Substitutions in a minibinder designed against elongation factor P

The target is elongation factor P, a bacterial translation factor that helps ribosomes through runs of proline. The site addressed here is a surface formed by β-strands and their adjoining loops, and the binder is a helical protein of 63 residues. Every structure and binding outcome below is a computed prediction, with no experimental measurement behind it.

Target sequence: MATHSTNEFRGGLKVMVDGDPCSIIDNEFVKPGKGQAFNRVKFRNLKTGRVLERTFKSGETLPAADVVEVEMQYLYNDGEFWHFMTSENYEQHAASKEAVAEAKQWLKEEALCMVTMWNGVPLSVEPPNFVELKITETEPGVRGDTATGGTKRAKLETGAVVRVPLFLNEGEIIKVDTRRGEYVSRAK

Starting binder sequence: QKAERIIAAFARQFELAEKIPDEEYRIRAFRAQEKIARKVFKDNEEAYERVKKLMEEAYEKSQ

Backbone model:
Amino acid sequence: MATHSTNEFRGGLKVMVDGDPCSIIDNEFVKPGKGQAFNRVKFRNLKTGRVLERTFKSGETLPAADVVEVEMQYLYNDGEFWHFMTSENYEQHAASKEAVAEAKQWLKEEALCMVTMWNGVPLSVEPPNFVELKITETEPGVRGDTATGGTKRAKLETGAVVRVPLFLNEGEIIKVDTRRGEYVSRAK
Amino acid sequence: QKAERIIAAFARQFELAEKIPDEEYRIRAFRAQEKIARKVFKDNEEAYERVKKLMEEAYEKSQ
Repeated sequence: MATHSTNEFRGGLKVMVDGDPCSIIDNEFVKPGKGQAFNRVKFRNLKTGRVLERTFKSGETLPAADVVEVEMQYLYNDGEFWHFMTSENYEQHAASKEAVAEAKQWLKEEALCMVTMWNGVPLSVEPPNFVELKITETEPGVRGDTATGGTKRAKLETGAVVRVPLFLNEGEIIKVDTRRGEYVSRAK
Repeated sequence: QKAERIIAAFARQFELAEKIPDEEYRIRAFRAQEKIARKVFKDNEEAYERVKKLMEEAYEKSQ
């Protein structure tokens, strides 16, 4: 079992803390005049996203976490899992509902996503920053309304709901910023 | 050989797809796999036809 000692702790290092995979954010080494040196370490829990802080005696160890981040192409959902493929060797991986929870509302076939893998299994999926999706449901467009700034709700082909300008209709394809959940423009 | 390894990877995916209980999702899975195989083997018709045949056999088994 691979381990890391406190002198190896630095931002980005993946370690197990209390049974969960974590990424180190910050490592502060403290050497008092008397007493044992210690490290004050901040982590991001990769399952929950929460930040935690712990102190360690200098020289203590934590197990390494088997975490990698890989770019993959979204293929399809089989009713239970979302399937992704790496371009390098065409390996496919099944992501659970929890792993895609943040991304699934934006996923259209062939989308390039960043997948965080833990022990060879998808832990989380990040969608592309921008997606182009078709409007499947919205109120009819308002003729001549080009300058107001009013908006309405639109349901997209992936199930996401965003606010759009009043002149847009069902069947139009729009570009969306997935970070903000906001309409950007018509797609061509 | 590289082509043979890729064909084997698709065959494994067809085995998973044939076990999908819901017909609509199963069809979707097979169509996604065929679409990708067509792109991967766009310059290798023989390999594509081999993958397509394996896919058709797996789909028929799932009926």

On the target, the strands present nonpolar and aromatic side chains, including L75, Y76, M85 and Y90, alongside polar ones such as N77, Q92 and E110. The loops contribute D78, G79 and E109.

In the starting model, the binder's first helix places I6 against target Y90 and Q13 against target Q92, and binder I20, in the following loop, meets target D78. From the second helix, Y25 lies over target N77, D78 and G79, while A29 and A32 rest against target Y76. Further along, binder Q33 hydrogen-bonds to target Q92, I36 contacts target L75 and M85, and V40 contacts target Y90. Binder K35 forms salt bridges with target E109 and E110, and binder K39 also pairs with E110.

Each mutant is built from, and compared with, the working design, meaning the best sequence up to that point. Substitutions are always in the binder.

1. The mutant with Y to N at position 25 shows poorer predicted binding. In the second helix, the tyrosine covers target N77, D78 and G79. With asparagine, the binder cannot be placed reliably on the target, so no new contacts can be described. A broad ring can lie across the backbone exposed at a glycine-containing loop, and the small amide probably cannot replace that surface. The starting sequence remains the working design.

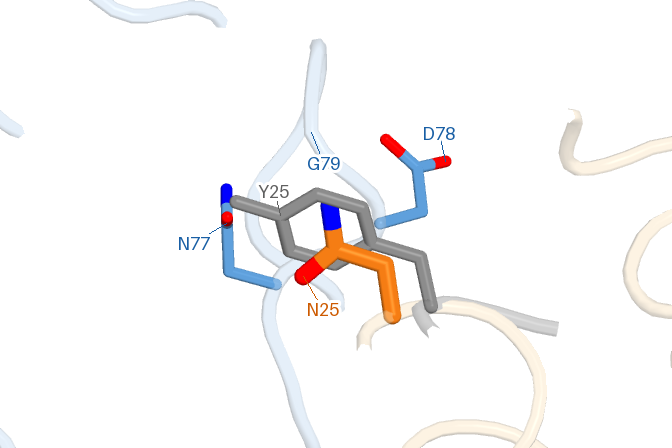
Y to N at binder position 25 beside target N77, D78 and G79, with the old side chain in gray, the new one in orange and target residues in blue. These views use one predicted model apiece and draw its polar contacts as dashes; a bond that most other predictions lack is treated as absent in the text.

2. With L to Y at position 16, predicted binding improves greatly. The leucine, in the first helix, has no consistent contact with the target. The tyrosine lies against target D78 and H83 and hydrogen-bonds to D78. The gain plausibly comes from its longer reach and mixed chemistry, with a ring to cover surface and a hydroxyl suited to an acidic partner. This mutant becomes the working design.

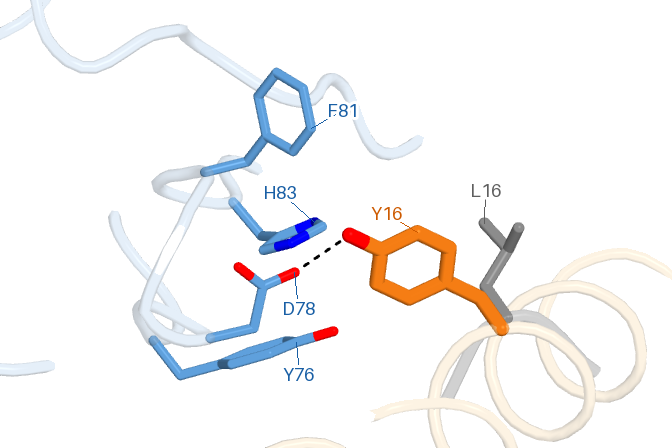
L to Y at binder position 16, with target Y76, D78, F81 and H83.

3. The mutant with K to Q at position 39 is predicted to be a stronger binder than the working design. The lysine, late in the second helix, forms a salt bridge with target E110, whereas the glutamine only grazes target Q73. These contacts do not readily explain the gain. Exposed salt bridges often contribute little because water competes for both charges, which may make this one easy to give up. Q39 is carried forward with Y16.

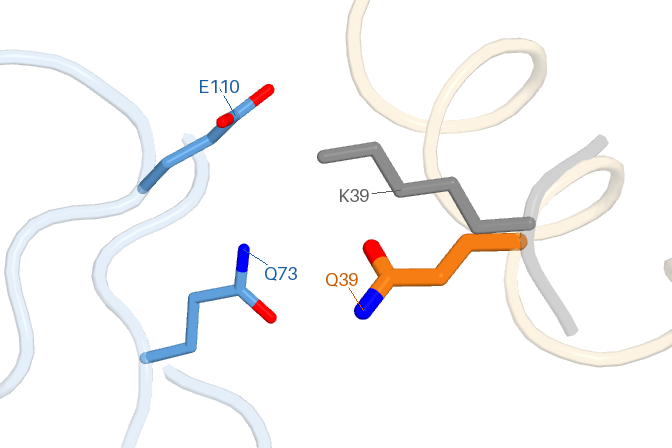
K to Q at binder position 39, with target Q73 and E110.

4. Once Y to L at position 25 is in the sequence, predicted affinity is much lower. Leucine only brushes target N77, D78 and G79, which the tyrosine covers. Elsewhere, binder Y16 no longer rests against target D78, A32 leaves target Y76, and Q33 loses its hydrogen bond to target Q92. Binder A9 gains a backbone hydrogen bond to Q92, and binder Q13 now contacts target L75 and hydrogen-bonds to Y76. This suggests that the tyrosine helps seat the whole binder, a role that neither leucine nor asparagine fills. Y25 is retained.

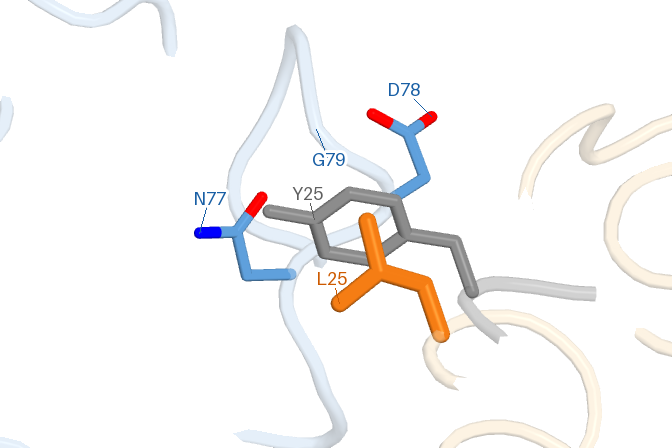
Y to L at binder position 25, with target N77, D78 and G79.

5. For the mutant combining Q to K at position 13, Y to L at position 25 and I to E at position 27, computed affinity declines sharply. Binder K13 meets target Q92 as the glutamine does, and position 27 makes no lasting target contact with either side chain. Binder L25 keeps target D78 but gives up N77 and G79. The leucine is unfavorable by itself in mutant 4 and could account for the decline, but the effects of K13 and E27 cannot be separated from it. None is kept.

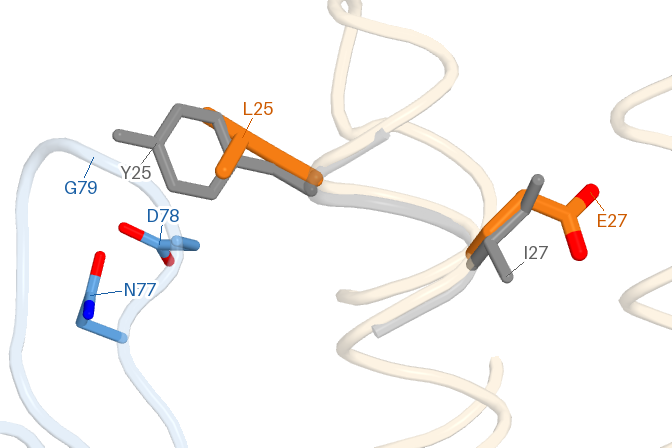
Y to L at binder position 25 and I to E at position 27, with target N77, D78 and G79.

6. Q to I at position 13 seems, in the prediction, to hurt binding severely. The glutamine extends from the first helix to target Q92, while the isoleucine mutant yields no dependable arrangement of the complex. A flexible amide may suit this polar neighbor better than a β-branched hydrocarbon, although there are no new contacts against which to check that idea. The working design keeps Q13.

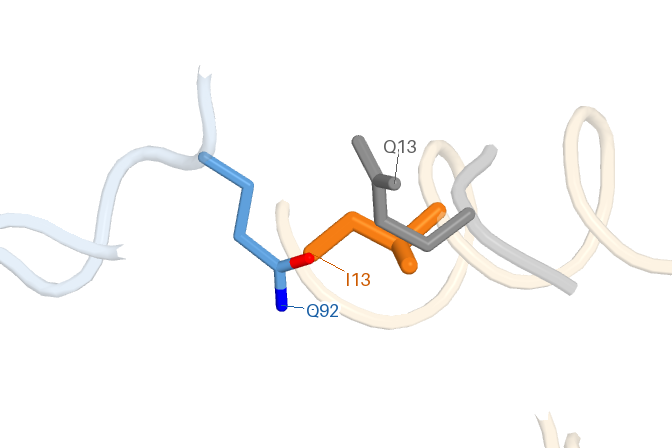
Q to I at binder position 13, with target Q92.

7. The mutant with A to Q at position 9, A to V at position 17 and M to L at position 55 shows better predicted binding. None of the original residues engages the target consistently. Binder Q9, in the first helix, hydrogen-bonds to the backbone of target N89 and Y90 and lies against E91. Binder V17 makes marginal contact with target Y76, and L55, in the third helix, makes no regular contact. An amide is a good partner for exposed backbone, so Q9 is a plausible contributor, but no mutant isolates it. All three substitutions enter the working design.

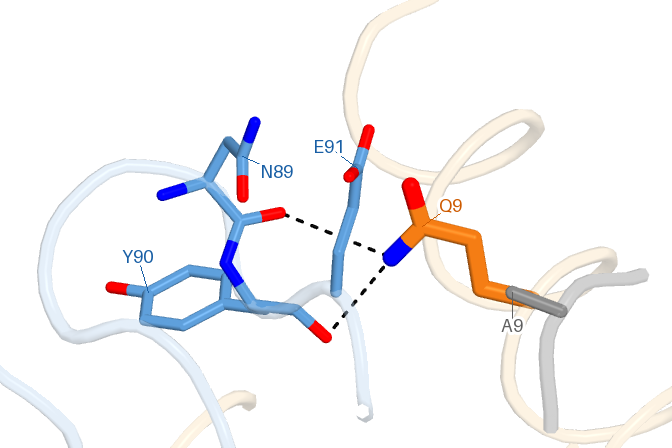
A to Q at binder position 9, with target N89, Y90 and E91.

8. With K to F at position 2, Q to I at position 13 and I to L at position 36, predicted binding suffers heavily. Near the start of the first helix, F2 reaches target Y90, which the lysine does not. Binder I13 still meets target Q92, and L36 still meets target L75 and M85, but binder Y25 loses target N77. Mutant 6 makes I13 a suspect, though this combination cannot apportion the loss. The working design is unchanged.

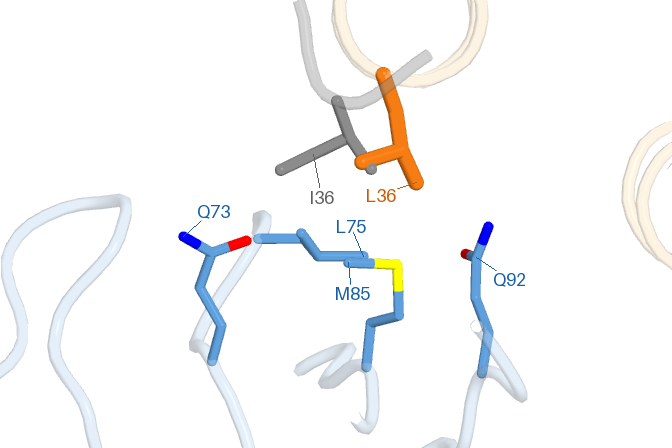
I to L at binder position 36, with target Q73, L75, M85 and Q92.

9. The mutant with Q to T at position 13 is predicted to be a weaker binder than the working design. Both side chains contact target Q92, so the contacts alone do not explain the result. Threonine is polar, yet like isoleucine it is shorter than glutamine, β-branched and less favorable in a helix. Reach and shape may therefore matter here as well as polarity. The substitution is dropped.

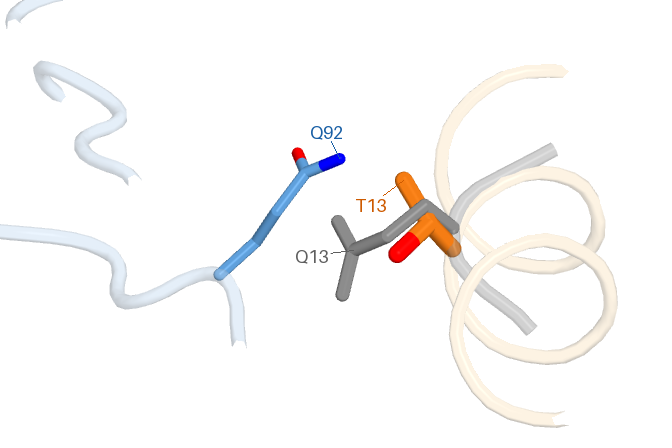
Q to T at binder position 13, with target Q92.

10. Once I to L at position 36 is introduced alone, predicted affinity is lower. Both isomers project from the second helix onto target L75 and M85, leaving no change of partners to account for the loss. Since they are alike in size and hydrophobicity, isoleucine's branching presumably fits this nonpolar patch more closely. I36 stays.

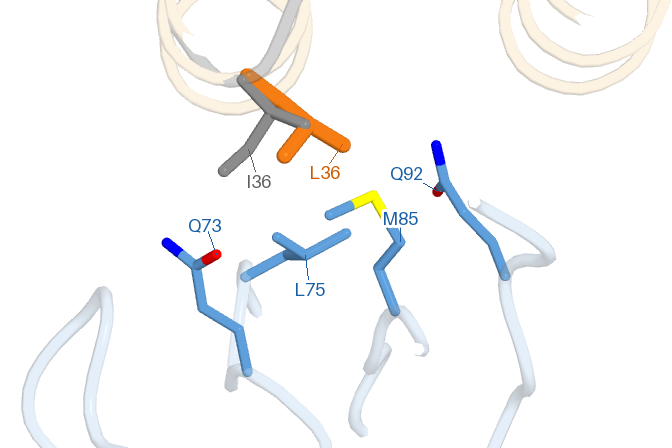
I to L at binder position 36, with target Q73, L75, M85 and Q92.

11. For A to V at position 32, computed affinity holds about steady. The alanine, in the second helix, rests against target Y76, and valine keeps that contact while adding target L75. There appears to be room for a slightly larger nonpolar group, but filling it brings no clear benefit. The working design retains alanine.

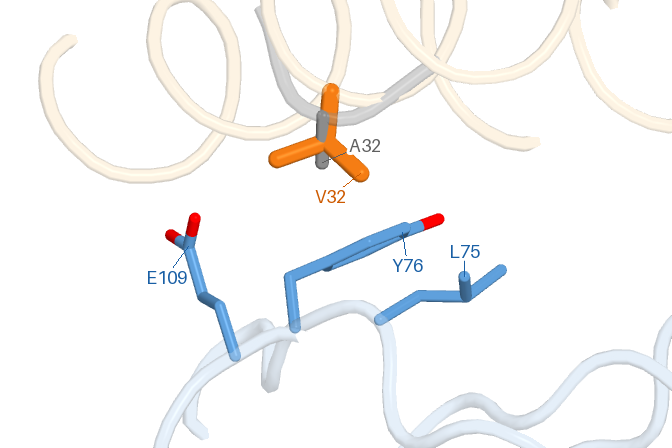
A to V at binder position 32, with target L75, Y76 and E109.

12. K to F at position 2 seems roughly neutral for predicted binding. Neither side chain stays in contact with the target, and the contact with target Y90 seen in mutant 8 does not recur. This position probably lies too far out on the periphery for an aromatic ring to be useful. The substitution is not adopted.

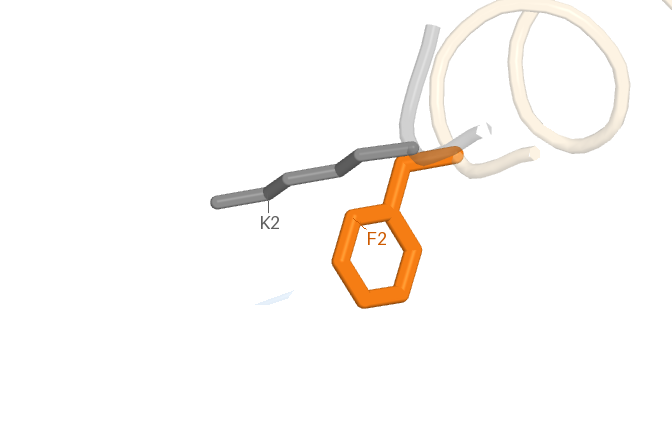
K to F at binder position 2, with no target residue near enough to be drawn.

13. The mutant with Q to I at position 13, now in the background containing Q9, V17 and L55, shows far poorer predicted binding. Isoleucine still meets target Q92, but binder Y25 loses target N77, as in mutant 8. This substitution is thus sufficient for a large loss and for that distant change, perhaps because its branched side chain alters how the helices settle on the target. Q13 is kept.

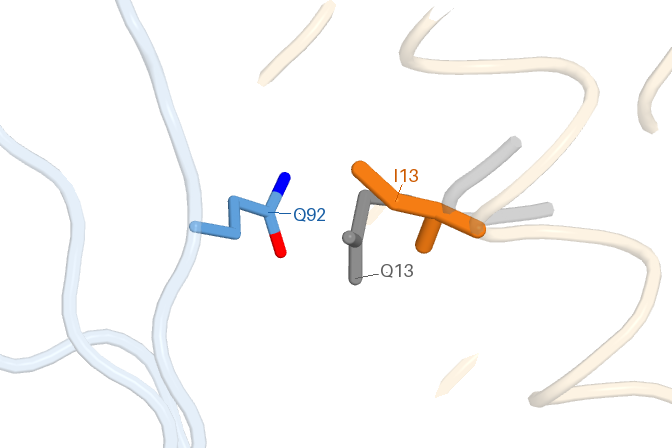
Q to I at binder position 13, with target Q92.

14. With V to I at position 40, predicted binding is essentially unaffected. Both residues contact target M85 and Y90 from the far end of the second helix. Each is nonpolar and β-branched, and the extra methylene is apparently accommodated without advantage. Valine remains in the working design.

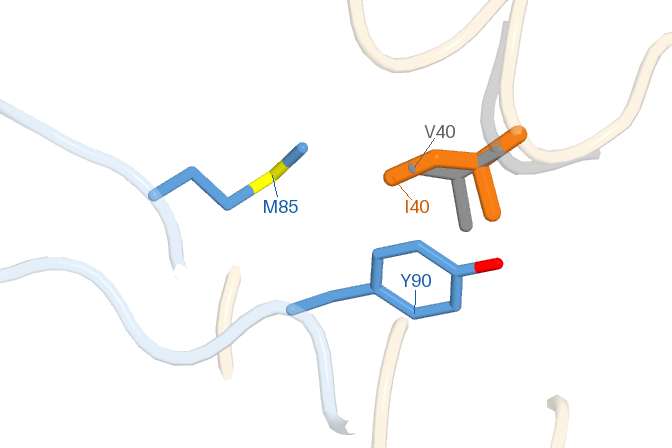
V to I at binder position 40, with target M85 and Y90.

15. The mutant with Q to P at position 33 is predicted to be a much weaker binder than the working design. The glutamine hydrogen-bonds to target Q92, whereas proline has no sustained target contact. Binder A32 also leaves target Y76, I36 leaves target M85, and Q9 loses its hydrogen bond to the backbone of target Y90. Binder Q13 and Y16 gain contact with Y76, and Q13 hydrogen-bonds to Q92. Proline lacks a backbone NH and probably distorts the second helix, so the loss cannot be assigned to the missing side-chain bond alone. It is not carried forward.

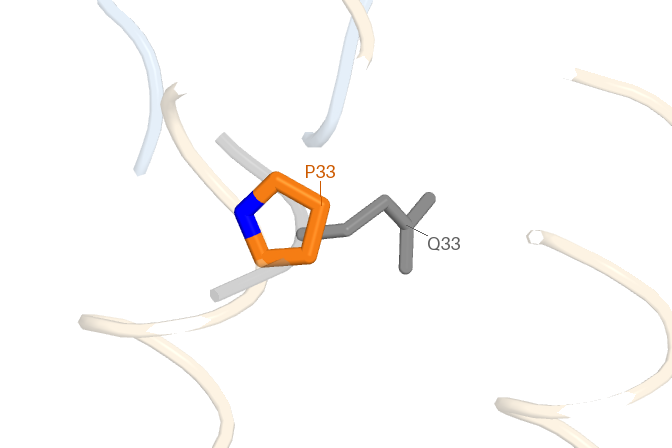
Q to P at binder position 33, with the old binder superimposed on the new pose and no target residue near enough to be drawn.

The best design overall is mutant 7, which differs from the start by Q9, Y16, V17, Q39 and L55. Its predicted binding is far better than that of the starting sequence, and its interface is modelled with confidence. In this model, binder Q39 hydrogen-bonds to target Q73, and binder K35 pairs with target E110 only.

Final binder sequence: QKAERIIAQFARQFEYVEKIPDEEYRIRAFRAQEKIARQVFKDNEEAYERVKKLLEEAYEKSQ

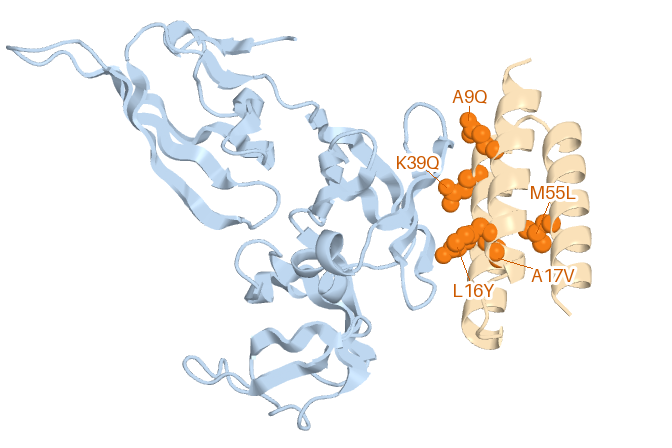
The final complex, with the target in pale blue, the binder in pale orange and side chains that differ from the start as orange spheres.

Against this target, the predictions favor tyrosines at binder positions 16 and 25, the first hydrogen-bonding to target D78 and lying against H83, the second covering target N77 to G79. Beside target Q92, they favor glutamine at binder positions 13 and 33. Glutamine is also preferred to lysine at position 39, near target Q73, and at position 9 it reaches the target backbone at N89 and Y90, although its benefit is seen only together with V17 and L55. The strand surface formed by target L75, Y76, M85 and Y90 suits nonpolar binder residues: isoleucine at 36, alanine or valine at 32, and valine or isoleucine at 40. Extra bulk at binder positions 2, 32 and 40 brings no clear predicted gain. The substitutions to avoid, on these predictions, are asparagine or leucine at 25, β-branched residues at 13, leucine at 36 and proline at 33.